User: What surface does this minibinder cover on its target, a DNA polymerase III beta sliding clamp central domain-containing protein?

Target: MIIKVEKAQLLSAQLFRAYQDVRYYLNGLFFDKDGTLAATNGHKLFVGKHLSKIKAGVIISIKDKIPTKFYYAEINTQKGLIFYKSEKDETLSVGLIEVVDGVYPDYKKIIPKLSTKKHTSVIGFNTEYLSDILKVGKIISPKFPAVKIFMPMNSDEPAVFEFWNQEAIAILMPVRM

Starting binder: MKTAREQIIEAIDAFAEISPEYTDDEVEDFFLEQFARADKLGMSEYEIYEVGWDGMRKVMAVRRAR

Structure prediction before any mutation:
Amino acid sequence: MIIKVEKAQLLSAQLFRAYQDVRYYLNGLFFDKDGTLAATNGHKLFVGKHLSKIKAGVIISIKDKIPTKFYYAEINTQKGLIFYKSEKDETLSVGLIEVVDGVYPDYKKIIPKLSTKKHTSVIGFNTEYLSDILKVGKIISPKFPAVKIFMPMNSDEPAVFEFWNQEAIAILMPVRM
Amino acid sequence: MKTAREQIIEAIDAFAEISPEYTDDEVEDFFLEQFARADKLGMSEYEIYEVGWDGMRKVMAVRRAR
């Protein structure tokens, strides 16, 4: 199975995965059948896009450091490889991936309904998770790194961060106030 | 006579149609130019970003289809 993904989406999703979680499926990236790309550690969720139509969702663990110079990536799940491509489809480098056996969370049910009318006036966030928002903003829109924040009704509910390019959102769980 | 808001929306709609021919960087430059133009035309900061956010959604919808 071949999965294509743009550099910005891959790098952004990689920032949102879990690191060394005992729930090993959270340590990977979820490439859903509808072209959605998701990553979560249970407290933050990235929801973006990939460029493929696939029969079933797959969890991919990228084993090597993602290179800094490429245009898009092509994942071959049968070979266990990721190919980092130039704009002219030349392979610039190759890395290892693993298809992770497991069931990815139903992340679509976690996404709150967006409203601008009733919301909390105060909400708290983990600053490292806010730093992840900053990093994704710079990856997606380096000249205008911006987000629109959809505040929840209550300060114990998640907030939605819509990125400027309209190709991704992030969801952050608040800290207790 | 067209309002400032209508002039900016028309420019964005026209750009959206040809936006697949441009890089992501050039798309960002276009919106920064329109923000500056909207400011000179007297649009409020809130209205500028409202129009810009909706405009980028339109541009990216066209680019996704191509």

Advisor: Binder helices 2 and 3 cover two largely loop-and-strand stretches of the target, Ser141 to Lys148 and Glu162 to Glu167, which mix aromatic, polar and charged residues. All structures and outcomes here are computed predictions, so real binding may differ.

User: What does R57E, in helix 3, do?

Advisor: It is far inferior to the starting design by the score. Arg57 forms a salt bridge with target Glu162 and hydrogen-bonds to target Gln166. The mutant has no reliable pose, plausibly because glutamate cannot donate that hydrogen bond and brings negative charge toward Glu162.

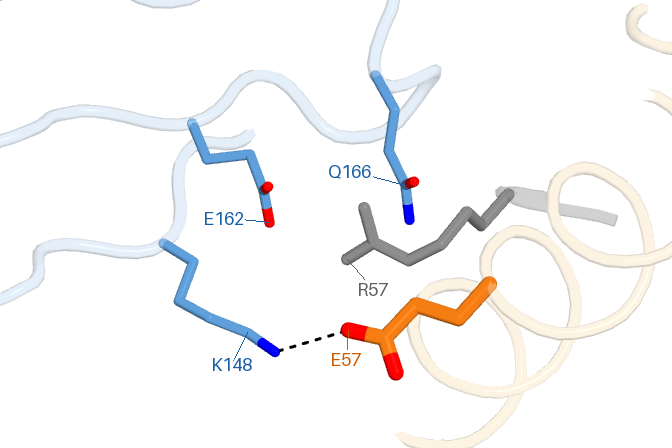
R57E near target Lys148, Glu162 and Gln166, with the old side chain gray, the new one orange and target residues blue. In every panel, a dashed line is a polar contact in that particular model; the text goes by what most predictions agree on, which may be fewer bonds.

User: And E28D/W53N, one mutation in each helix?

Advisor: The pair comes out far behind in the prediction. Glu28 hydrogen-bonds to the backbone of target Lys143 and Phe144, while Trp53 lies across target Ala146, Val147, Lys148, Phe163 and Trp164. Asparagine is too small to cover that patch, but with two mutations and no dependable pose, the cause remains open.

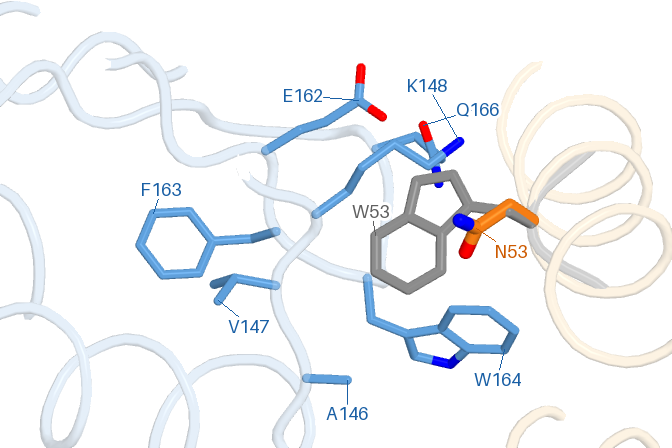
W53N, laid onto the earlier pose, with target Ala146 to Lys148, Glu162 to Trp164 and Gln166.

User: What about E28D alone?

Advisor: It is predicted to be helpful and becomes the baseline. The shorter aspartate gives up the backbone hydrogen bonds, rests against target Lys143 and Phe144, and hydrogen-bonds to target Trp164, whose ring NH suits a carboxylate. This points to W53N as the damaging half of the previous pair.

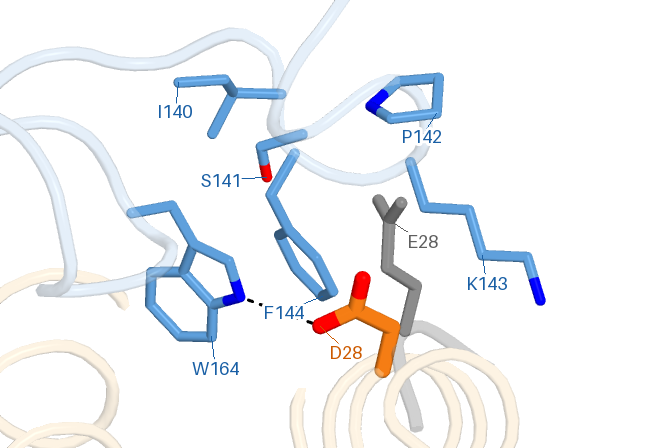
E28D with target Ile140 to Phe144 and Trp164.

User: How does D28I compare?

Advisor: It is much less likely to bind than the baseline, by the model. No convincing pose emerges. Isoleucine's side chain cannot accept the hydrogen bond from target Trp164, which suggests this site needs a polar group.

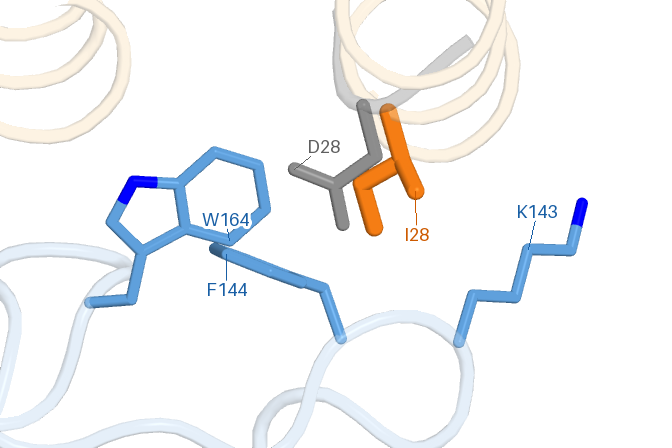
D28I with target Lys143, Phe144 and Trp164.

User: What happens with F35Y, in helix 2?

Advisor: The mutant is inferior by the score. Phe35 touches both target Phe144 and Trp164, whereas tyrosine keeps only Phe144. Binder Arg57 also loses its hydrogen bond to target Gln166. The added hydroxyl may fit poorly between the rings.

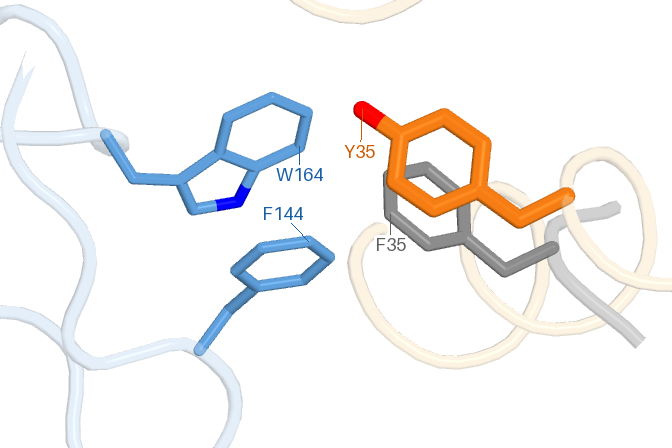
F35Y with target Phe144 and Trp164.

User: And R64Y, near the end of helix 3?

Advisor: The prediction puts it far behind. In this baseline, Arg64 hydrogen-bonds to the backbone of target Gln166, while tyrosine leans on target Lys49 instead. Losing a long, positive hydrogen-bond donor near acidic target Glu167 probably costs more than that packing returns.

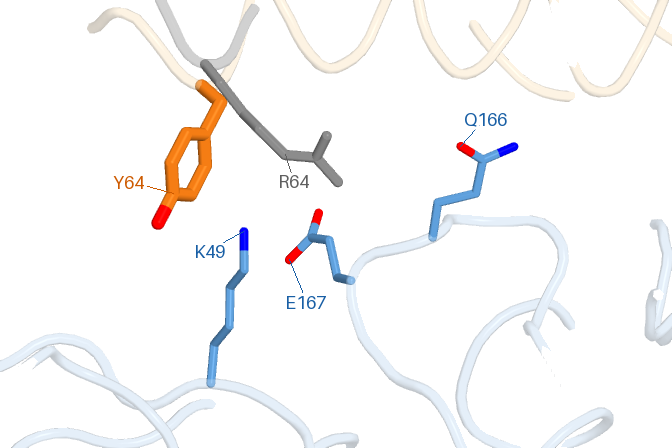
R64Y with target Lys49, Gln166 and Glu167.

User: What does M60H do, one turn earlier?

Advisor: It is predicted to be harmful. Histidine retains methionine's contacts with target Gln166 and Glu167 and adds a hydrogen bond to the Gln166 backbone. However, binder Arg64 loses its own bond to that backbone, so the new one may merely replace it.

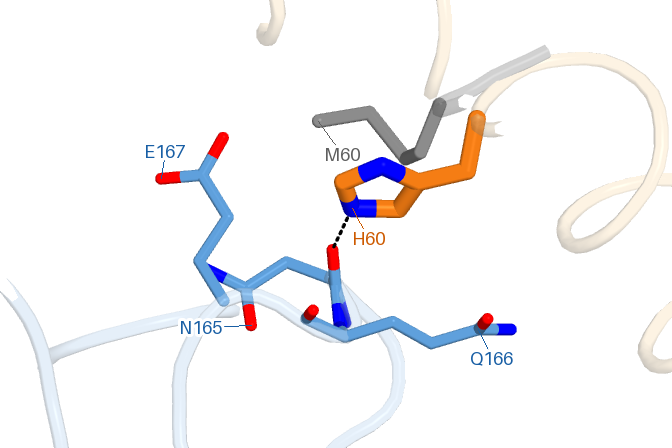
M60H with target Asn165, Gln166 and Glu167.

User: How about D25G/M60T, in helices 2 and 3?

Advisor: This mutant is superior by the score, and both mutations join the baseline. Glycine gives up Asp25's salt bridge and only grazes target Lys143. Threonine stays against target Glu167, and its hydroxyl allows a hydrogen bond to the target Asn165 backbone. Binder Trp53 gains packing and a backbone hydrogen bond with target Gln166, although binder Arg64 loses its bond there. Neither mutation appears alone, so the credit cannot be divided.

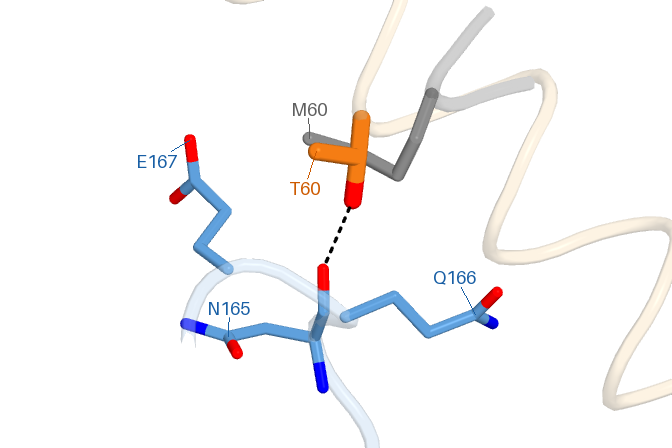
M60T with target Asn165, Gln166 and Glu167.

User: What is the effect of R57G?

Advisor: By the model, it is far less likely to bind. Glycine removes the salt bridge to target Glu162 and the hydrogen bond to target Gln166, and the pose becomes uncertain. Since glutamate also fares badly, arginine's reach and hydrogen-bond donors seem valuable despite the like charge of nearby target Lys148.

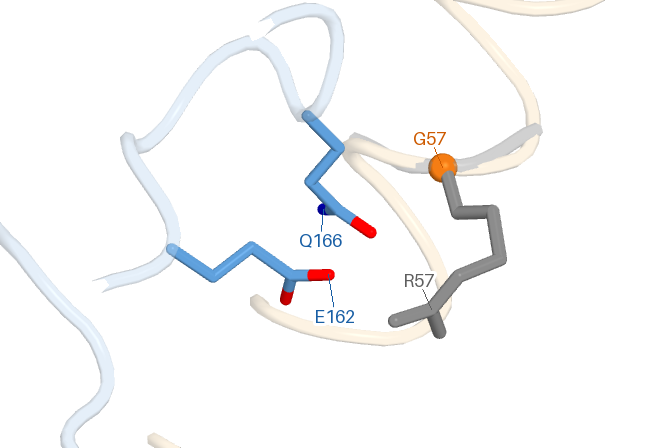
R57G, laid onto the earlier pose, with target Glu162 and Gln166.

User: And F31L, in helix 2?

Advisor: It comes out behind in the prediction. Leucine touches target Trp164 just as Phe31 does, and binder Asp28 even gains a hydrogen bond to target Ser141. The contacts leave the drop unexplained, though a flat ring may cover tryptophan better.

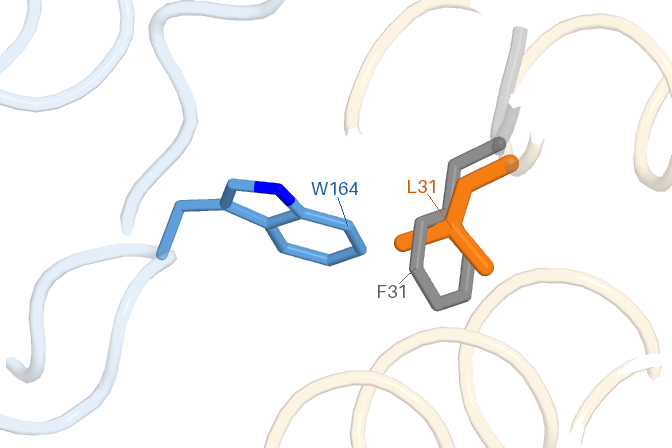
F31L with target Trp164.

User: What about the adjacent mutations D28S/D29R?

Advisor: Together they are predicted to be very harmful. Asp28 hydrogen-bonds to target Trp164, and Asp29 forms a salt bridge with target Lys143. Serine may be too short for the first role, and arginine could repel the lysine. Without a trustworthy pose or either mutation alone, both explanations are tentative.

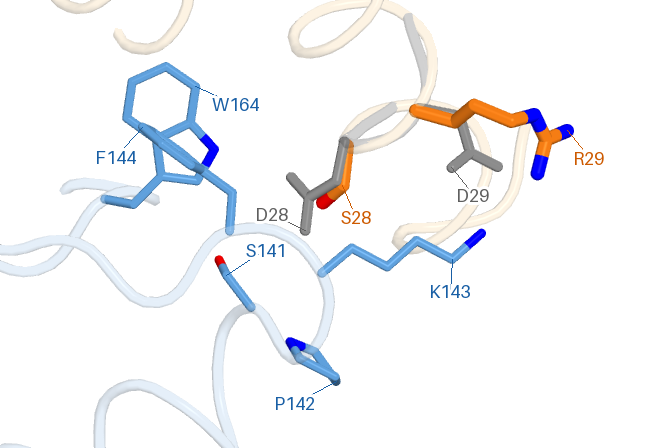
D28S/D29R, laid onto the earlier pose, with target Ser141 to Phe144 and Trp164.

User: How does F35K fare?

Advisor: By the score, it is inferior to the baseline. Lysine keeps phenylalanine's contact with target Phe144 but misses target Trp164, and binder Asp28 switches its hydrogen bond from Trp164 to target Ser141. A flexible, charged chain seems a poor substitute for a ring here.

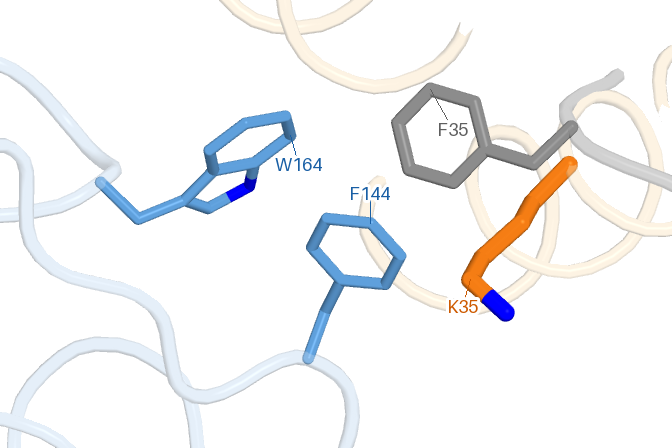
F35K with target Phe144 and Trp164.

User: What does D24Q, early in helix 2, do?

Advisor: It comes out ahead in the prediction and is carried into the baseline. Asp24 has no consistent target contact, and the longer, neutral glutamine only brushes target Ile140, Ser141, Pro142, Trp164 and Asn165. The benefit may be indirect: binder Asp28 now settles against target Ser141 and Lys143 and hydrogen-bonds to the Lys143 backbone. Meanwhile, binder Arg57 loses its salt bridge to target Glu162, so that pairing appears dispensable.

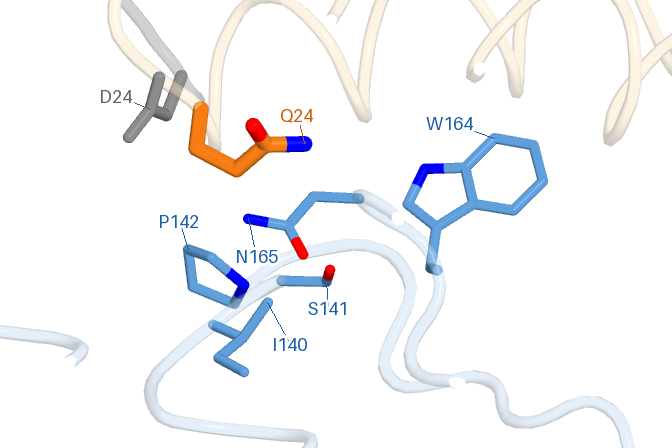
D24Q with target Ile140, Ser141, Pro142, Trp164 and Asn165.

User: And M56L, in helix 3?

Advisor: The mutant is much less likely to bind, by the model. Met56 lies against target Trp164 and Asn165, while the leucine version has no well-defined pose. Both residues are hydrophobic, so methionine's longer, unbranched shape may be what fits.

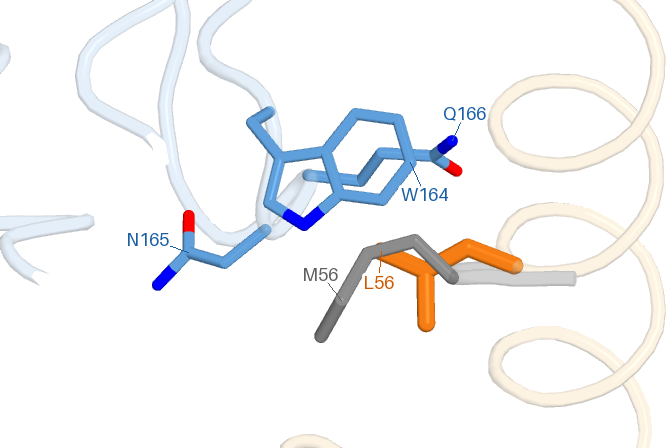
M56L with target Trp164, Asn165 and Gln166.

User: What happens with F35L?

Advisor: This mutation is predicted to be harmful. Like tyrosine and lysine, leucine holds on to target Phe144 but loses target Trp164. Binder Tyr49 also slips off Phe144. Of these side chains, only phenylalanine spans both target rings.

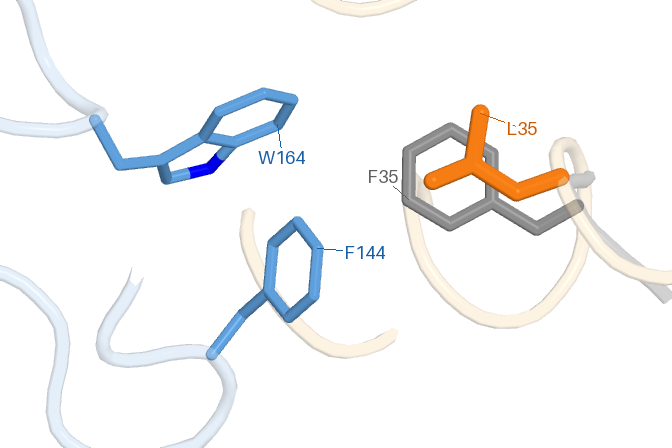
F35L with target Phe144 and Trp164.

User: And F35Y/R64S?

Advisor: That combination is far inferior by the score. Tyrosine again misses target Trp164, and serine reduces Arg64's salt bridge with target Glu167 to a hydrogen bond. Both losses may contribute, but R64S is never seen alone, and the single F35Y mutant uses an earlier baseline.

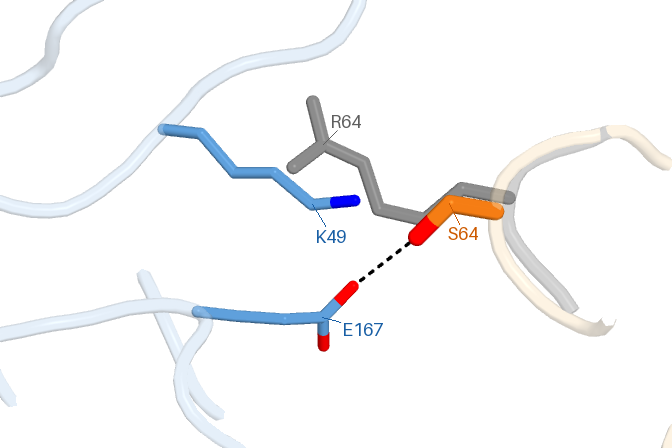
R64S with target Lys49 and Glu167.

User: Which design is best overall?

Advisor: The one carrying D24Q/D25G/E28D/M60T. It comes out far ahead of the start in the prediction, with a confidently modelled interface.

Final binder: MKTAREQIIEAIDAFAEISPEYTQGEVDDFFLEQFARADKLGMSEYEIYEVGWDGMRKVTAVRRAR

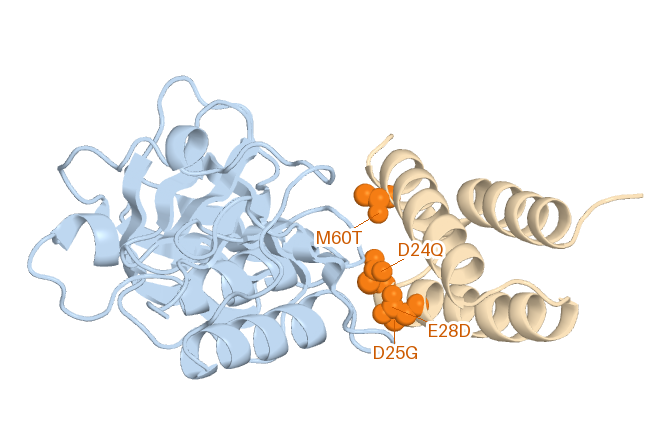
The final complex, with the target pale blue, the binder pale orange and side chains that differ from the start as orange spheres.

User: What does this target want from a binder?

Advisor: The predictions favor hydrophobic cover for target Phe144 and Trp164. Binder Phe31 and Met56 meet Trp164, Leu32 and Tyr49 meet Phe144, Phe35 bridges both, and the broad ring of Trp53 extends across to the neighboring strand.

Around that core, they favor well-placed polar groups: Asp28 bonding to target Trp164 and the Lys143 backbone, Asp29 beside target Lys143, Arg57 reaching target Gln166, and Arg64 pairing with target Glu167. Glutamine is favored at binder position 24, and Thr60 with Gly25 as a pair.

They argue against leucine at binder positions 31, 35 or 56, tyrosine or lysine at 35, isoleucine at 28 and histidine at 60, and against shrinking Trp53 or giving up either Arg57 or Arg64.